A lone aspartate in a loop interrupts an otherwise helical site on the target, a UrcA family protein from Pseudoalteromonas. The helices of the site present a mixture of aromatic, aliphatic and polar side chains, and the binder is a 118-residue nanobody. All structures and effects described here come from computation, not from experiment.

Target sequence: MKKMIILIASVISIGYYLNAKASQSSFKKETEVKTFSDIYYKIETSSVSIDEIIIGATEFALTMCADRSYQEALGNTVQSCNHHFKMTKDRCASYLIKNSQRFYKDKTKVTLLTERFINCVS

Starting nanobody: EVQLVESGGGLVQPGRSLTLSCAASGFTVSNYFMGWYRQAPGKQRELVAAIFLSITRYADSVKGRFTISRDNAKNSIYLQMNSLRPEDTALYYCARKWYGGGEAEYVWGQGTQVTVSS

Backbone model:
């Protein structure tokens, strides 16, 4: 059962990979971190830099700001969340960089760094 | 498979307390935004409380009365509801939320009923 599942998953993964590369017109590209989920995908096979963590945590934070019902339940607006982020992001990024390693492989540490950044910009 | 199972609901008098539990399987709760939502008859589902690692958030209507917590060893979250009011009567849902794909993605439990009446 496990061997048959692995074989099927390998075929599906190859097809998915080739289809994804069609939009980018190449293969053998490293995972580009655009979203917070990309960090967790990349860490499965490689390490992530503190800069990549900040990129993904930024996407996470801005998506959270855009969640109107969540912000309104907390007494905020989308606009007030975005404004506060804009005013604090550089200081919070600098603080994180100063107090962290260059690269990480540990998912728990990446999650804690994301929390630290989100808490700083909130 | 990813599952959320709520428990602890019931019928209680105003001013009393209840603790809701949500047991998660198929993922680790500490890696996600977890939340309690509620839906009263004829109303839209609304956020009650949320937790992500050490960050907690509360709706204004429950602040000071409700406390969300997490037990990583039991892979569970809880809602301590104190000083219950008739207005707290609702079906309470546990939810997992993730923002890391550009939109909010939710997984919901089945809900547990809380009824506050004299």
């Amino acid at each position: 059962m496990k061997k048959m599942i692995i074989l099927i998953a390998s075929v599906i993964s190859i097809g998915y990979y080739l289809n994804a590369k069609a939009s980018q017109s190449s293969f053998k590209k490293e995972t580009e971190v655009k979203t917070f989920s990309d960090i967790y995908y990349k860490i499965e096979t490689s390490s992530v830099s503190i800069d990549e963590i900040i990129i993904g945590a930024t996407e996470f934070a801005l998506t959270m700001c855009a969640d109107r019902s969540y912000q309104e339940a907390l007494g905020n607006t989308v606009q007030s969340c975005n404004h506060h982020f804009k005013m604090t992001k550089d200081r919070c990024a600098s603080y994180l960089i100063k107090n962290s390693q260059r690269f990480y492989k540990d998912k728990t540490k990446v999650t804690l760094l994301t929390e630290r950044f989100i808490n700083c910009v909130s | 498979e990813v599952q959320l199972v709520e428990s602890g609901g019931g019928l209680v008098q105003p001013g009393r307390s209840l603790t809701l539990s949500c047991a998660a399987s198929g993922f680790t709760v500490s890696n996600y935004f977890m939340g309690w939502y509620r839906q009263a008859p004829g109303k839209q589902r609304e956020l009650v409380a949320a937790i992500f690692l050490s960050i907690t958030r509360y709706a204004d209507s429950v602040k000071g009365r409700f406390t969300i917590s997490r037990d990583n060893a039991k892979n569970s979250i809880y809602l301590q509801m104190n000083s219950l009011r008739p207005e707290d009567t609702a079906l309470y849902y546990c939810a997992r939320k993730w923002y890391g794909g550009g939109e909010a993605e939710y997984v919901w439990g089945q809900g547990t009923q809380v009824t506050v009446s004299s």

Numbering runs sequentially along each chain and follows no antibody scheme. In the starting model, Phe33 of the binder's CDR1 lies against target Phe60, Met64 and Tyr70. Residues 53 to 55 of CDR2 gather around target Glu115, while Lys97 of CDR3 forms a salt bridge with the target's loop aspartate, Asp67.

S30T+I55H has a large predicted cost for complex formation. Binder Ser30, in CDR1, has no stable partner, whereas Ile55, in CDR2, rests against target Glu115, Ile118 and Asn119. A polar imidazole may suit that surface less well than an aliphatic branch, but the variant cannot be placed reliably on the target, and neither swap is tested alone.

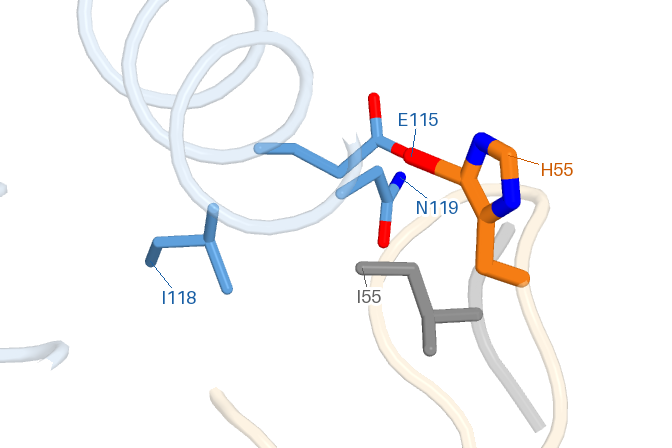
I55H is shown with target Glu115, Ile118 and Asn119, with the old side chain in gray, the new one in orange and target residues in blue. Dashes in these pictures mark polar contacts in a single prediction; a bond that most other predictions lack is treated as absent in the text.

The result for I55L+K97Y is much poorer predicted binding. Leucine keeps binder position 55 hydrophobic but moves its branch point, and tyrosine removes the charge that pairs position 97 with target Asp67. Either could contribute, and no dependable bound structure emerges to distinguish them.

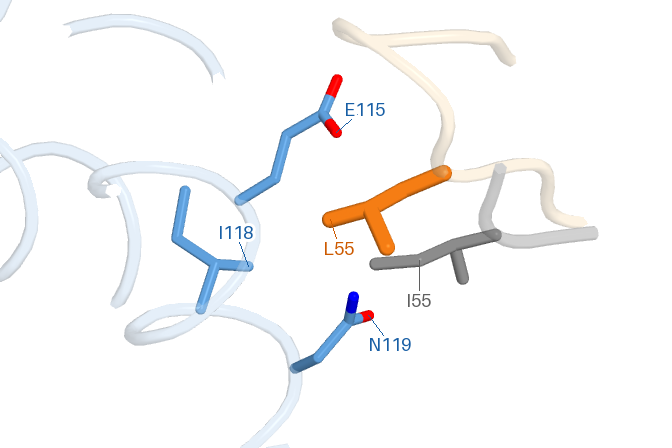
I55L is shown beside target Glu115, Ile118 and Asn119.

When G102A is introduced, predicted binding improves, and the variant becomes the best design so far. Gly102, in CDR3, only grazes target Thr63, and alanine makes no lasting contact, so the contacts do not explain the gain. The methyl group may act indirectly by restricting the loop's backbone.

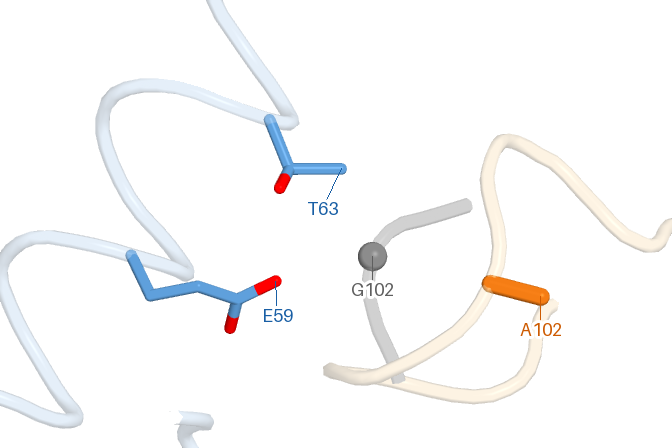
G102A is shown with target Glu59 and Thr63.

The effect of A50W+R57N, judged against the best design so far, is a large reduction in predicted binding. In CDR2, Ala50 lies just within reach of target Tyr70, while Arg57 leans on target Leu74 and hydrogen-bonds to Asn119. The variant has no reliable docking geometry. Tryptophan may be too bulky for its space, or asparagine too short to replace arginine.

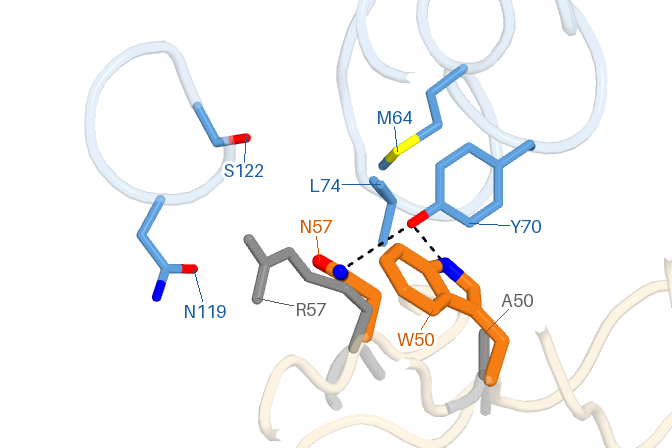
A50W+R57N is shown with target Met64, Tyr70, Leu74 and Asn119.

F52W+K97R yields a nanobody predicted to bind more loosely. In CDR2, Trp52 keeps the phenylalanine's contact with target Phe60 and also reaches Ile118. In CDR3, Arg97 preserves the salt bridge to target Asp67. Nothing in these contacts accounts for the decline, which shows that touching more of the target need not mean a better fit.

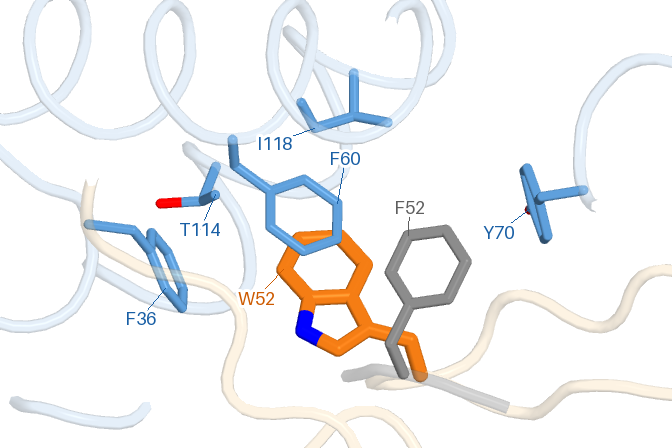
F52W is shown among target Phe36, Phe60, Tyr70 and Ile118.

N31M+W98R counts as a gain in predicted binding, and both swaps are carried forward. Position 31, in CDR1, has no stable contact before or after. CDR3 Trp98, which initially lies against target Phe36 and Phe60, is already disengaged in the best design so far, and its replacement only brushes target Glu59. Arginine may suit that acidic neighbor, although neither swap is isolated. Elsewhere, binder Glu103 gains a hydrogen bond to target Ser69 but approaches the like-charged Asp67, and binder Ile55 leaves target Asn119.

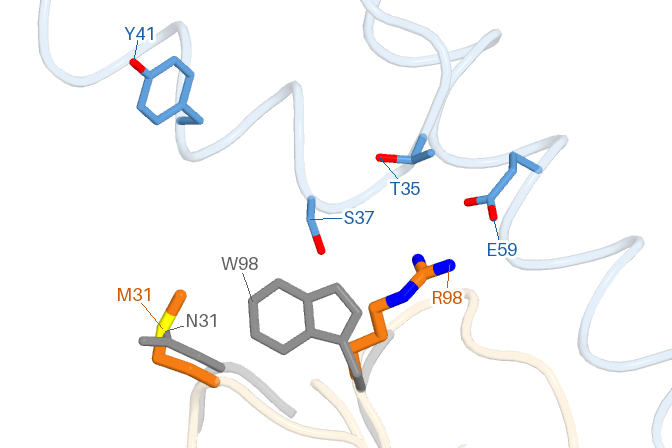
N31M+W98R is shown with target Thr35, Ser37, Tyr41 and Glu59.

For R57L, the computed consequence is a large loss of binding. Binder Arg57 at this stage lies against target Tyr70 and hydrogen-bonds to Asn119. Leucine offers a hydrophobic surface but lacks arginine's reach, charge and hydrogen-bond donors, and no convincing complex is obtained. This single swap suggests that hydrophobicity alone is insufficient here.

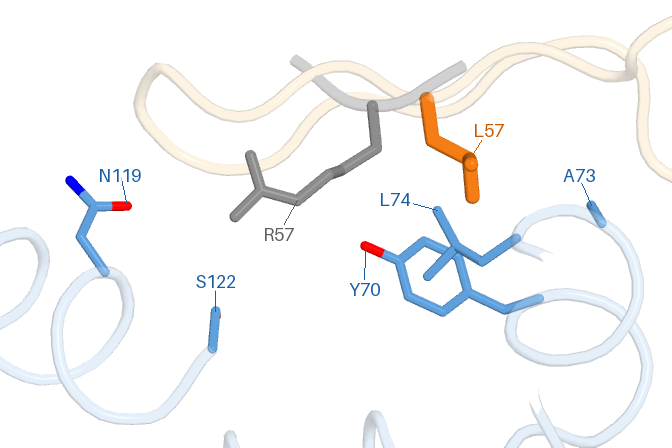
R57L is shown with target Tyr70, Ala73, Leu74 and Asn119.

The net result of I55L+R57N is much poorer modelled binding. Binder Leu55 retains the contacts with target Glu115 and Ile118. Binder Asn57 hydrogen-bonds to target Tyr70 and touches Leu74, but lacks the bond to Asn119. The bond from binder Glu103 to target Ser69 also disappears. Added packing by binder Met31 and Phe52 apparently does not compensate, and losing the arginine is a plausible cause.

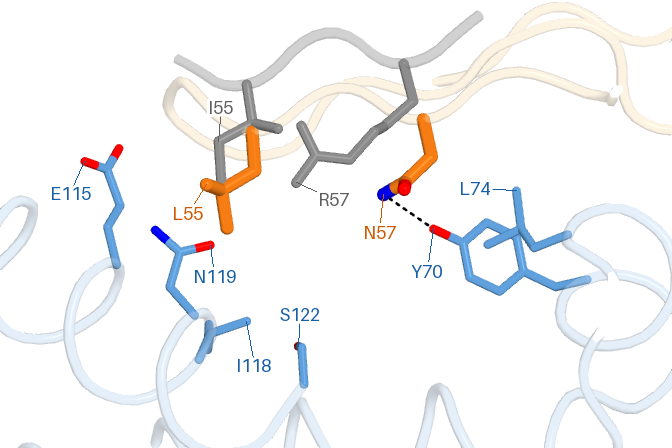
I55L+R57N is shown with target Tyr70, Leu74, Glu115, Ile118 and Asn119.

If F52L is introduced alone, predicted binding is severely impaired. Binder Phe52 sits against target Phe60, and with the smaller, nonaromatic leucine the nanobody finds no well-defined placement. In this sequence background, leucine may fill the space beside the target ring inadequately.

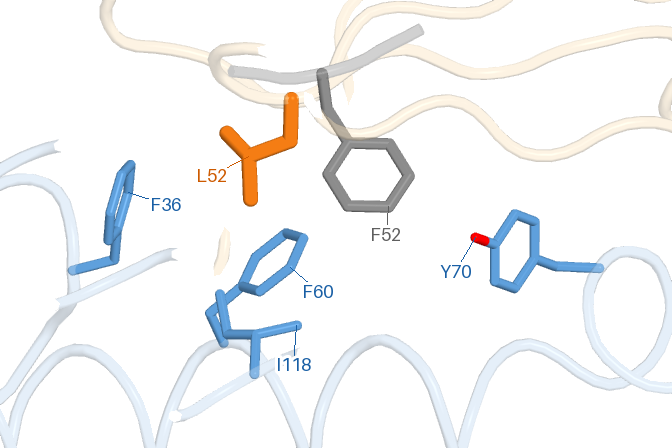
F52L is shown among target Phe36, Phe60, Tyr70 and Ile118.

Relative to the best design so far, F52L+R57L greatly reduces predicted binding. The swaps alter CDR2 where it meets target Phe60, Tyr70 and Asn119, and the bound arrangement is uncertain. Each is damaging alone in this background, and neither rescues the other.

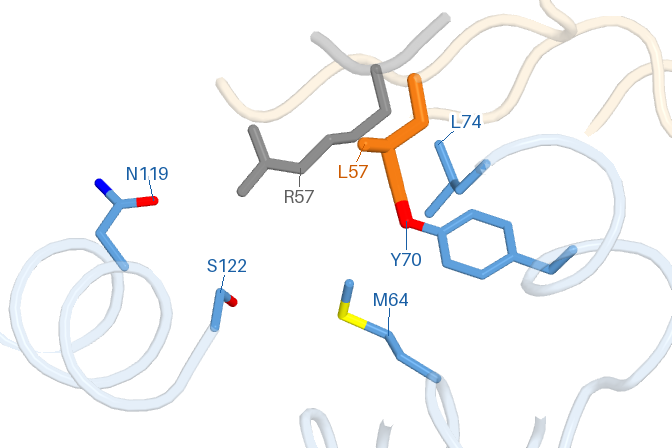
R57L is shown with target Met64, Tyr70, Leu74 and Asn119.

G101A, applied to this design, gives a looser binder in the prediction. Gly101, in CDR3, skims target Thr63, while alanine has no persistent contact, and binder Ile55 regains target Asn119. These small changes leave the loss unexplained, though the loop may need glycine's backbone freedom at this position.

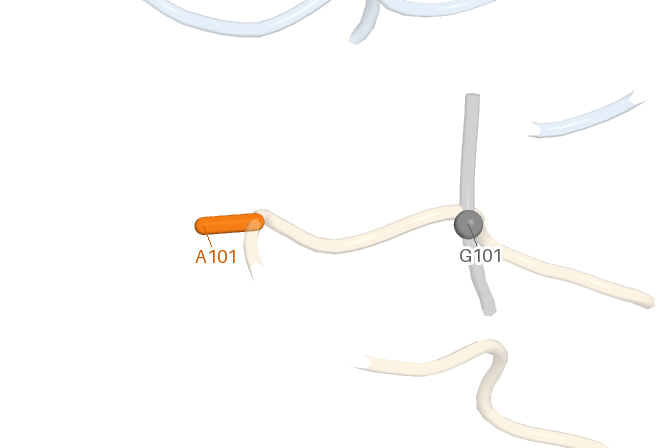
G101A is shown with the old binder laid onto the new pose and no target residue near enough to draw.

F52L+K97V ranks as a major setback for predicted binding. Binder Leu52 still meets target Phe60, but Val97 gives up the salt bridge to target Asp67 without finding another partner. The nanobody shifts, with its Leu53 and Tyr99 leaving target Phe36 and Tyr99 settling on target Thr63 and Met64. Because F52L alone is already very costly, the valine's share is unclear.

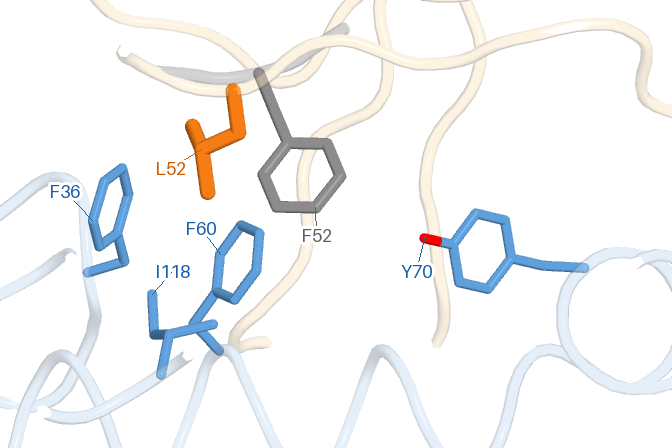
F52L is shown with target Phe36, Phe60, Tyr70 and Ile118.

F52L+A102G brings a predicted gain in complex formation and becomes the best design so far, undoing the earlier G102A. The nanobody repositions so that its Leu52 touches target Met64 as well as Phe60, and its Gly102 lightly meets target Ala66. CDR1 now engages, with Met31 against target Ser37 and Tyr40, and Tyr32 against Ser37. Binder Arg57 loses its hydrogen bond to target Asn119, while binder Leu47 and Tyr99 leave target Ala73 and Phe36, respectively. Only position 102 separates this variant from F52L alone, so glycine's flexibility may permit an orientation in which leucine fits.

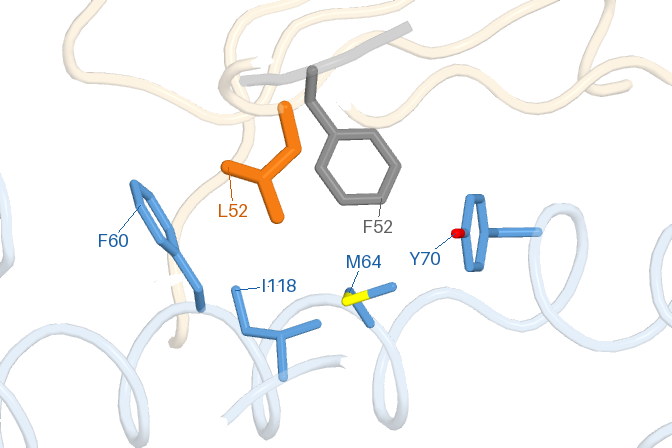
F52L is shown with target Phe60, Met64, Tyr70 and Ile118.

The outcome of F33L+R57L is far weaker predicted binding. Binder Phe33 covers target Thr63, Met64 and Tyr70, and binder Arg57 also rests on Tyr70. Shrinking both may leave that ring poorly covered, although the variant gives no trustworthy structure in which to check this.

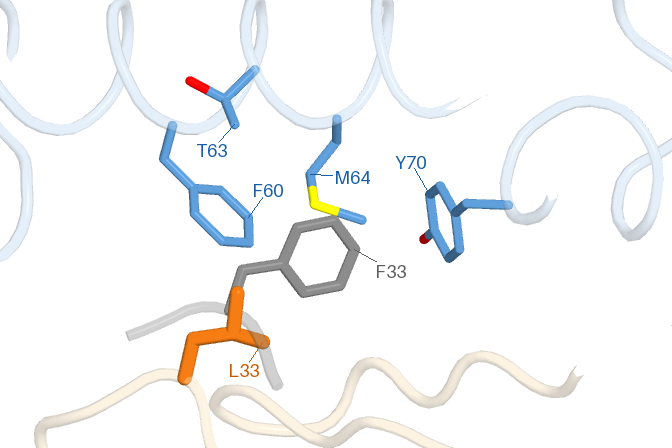
F33L is shown with target Phe60, Thr63, Met64 and Tyr70.

With R57L+K97V introduced, binding is expected to be strongly impaired. The binder loses the arginine lying on target Tyr70 and the lysine paired with target Asp67, and its placement is unresolved. The result is consistent with the cost of R57L alone and says little about valine.

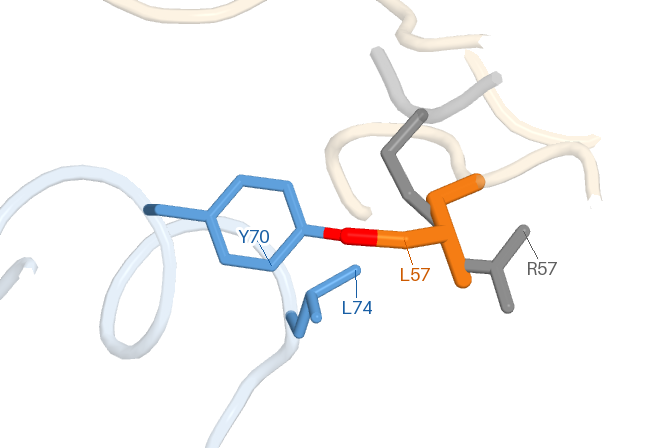
R57L is shown beside target Tyr70 and Leu74.

The effect of F33L+K97V on predicted binding is an improvement, and both swaps are retained. Binder Leu33 keeps target Thr63 and Met64 but releases Tyr70, while Val97 exchanges the salt bridge for packing against Thr63. Framework Tyr37 now contacts target Asp67, which binder Ala104 leaves. Binder Tyr32 loses target Ser37, and binder Tyr99 loses a backbone hydrogen bond to target Glu59. The smaller side chains may let the surfaces settle together differently, but neither can be credited alone. Each fares badly with R57L in the same background, which again implicates the loss of arginine.

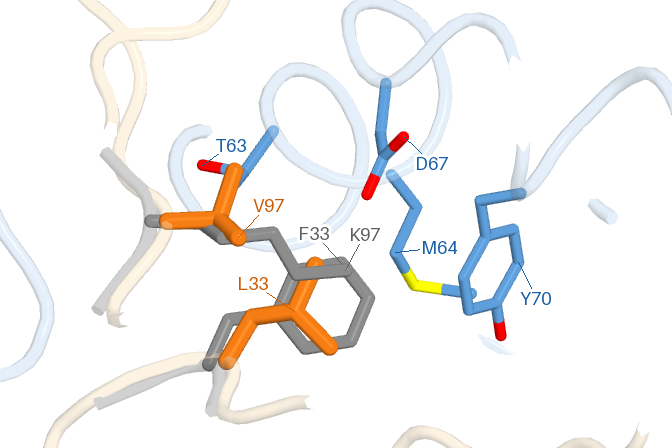
F33L+K97V is shown with target Thr63, Met64, Asp67 and Tyr70.

S54T+R57D yields a much looser binder in the model. In CDR2, Thr54 preserves serine's hydrogen bonds to target Glu115 and adds packing, while Asp57 hydrogen-bonds to target Tyr70 and still touches Leu74. The nanobody moves, however, and despite new contacts elsewhere, its Leu33 leaves target Thr63 and Met64 and its Met31 leaves target Ser37. The shorter, oppositely charged residue at position 57 may drive this rearrangement, though a role for threonine is not excluded.

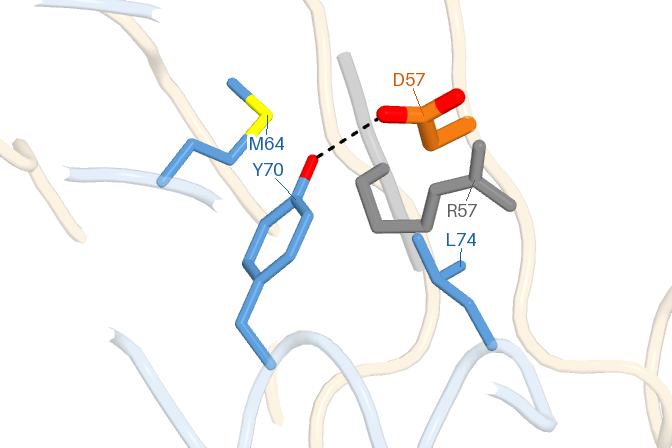
R57D is shown with target Met64, Tyr70 and Leu74.

The best design overall carries N31M+F33L+F52L+K97V+W98R. It has a confidently modelled interface and is predicted to bind far better than the starting nanobody.

Final sequence: EVQLVESGGGLVQPGRSLTLSCAASGFTVSMYLMGWYRQAPGKQRELVAAILLSITRYADSVKGRFTISRDNAKNSIYLQMNSLRPEDTALYYCARVRYGGGEAEYVWGQGTQVTVSS

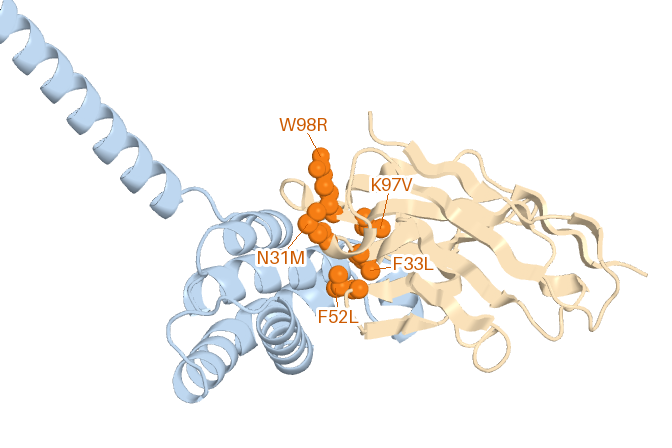
The whole final complex is shown with the target in pale blue, the binder in pale orange and the side chains that differ from the start as orange spheres.

The predictions favor a binder that covers the target's helices with aliphatic side chains. Leu33, Leu52 and Val97 together cover target Phe60, Thr63 and Met64, while Met31 meets target Ser37, Tyr40 and Tyr41. Binder Leu53 reaches from target Phe36 and Phe60 to Glu115, and Ile55 adjoins target Ile118. Hydrogen-bonding groups serve the acidic residues, with binder Ser54 at target Glu115 and binder Tyr37 and Tyr106 at target Asp67, where a salt bridge proves dispensable in this arrangement.

The clearest preference is for arginine at binder position 57, beside target Tyr70 and Leu74, since every variant that replaces it is predicted to bind far worse. The predictions also favor glycine at 101, and at 102 when position 52 is leucine. They argue against variants that put tryptophan at 50 or 52 or replace Ile55, although those swaps appear only in pairs. The smaller residues at 33, 52 and 97 are favored only in particular combinations and should not be treated as independent gains.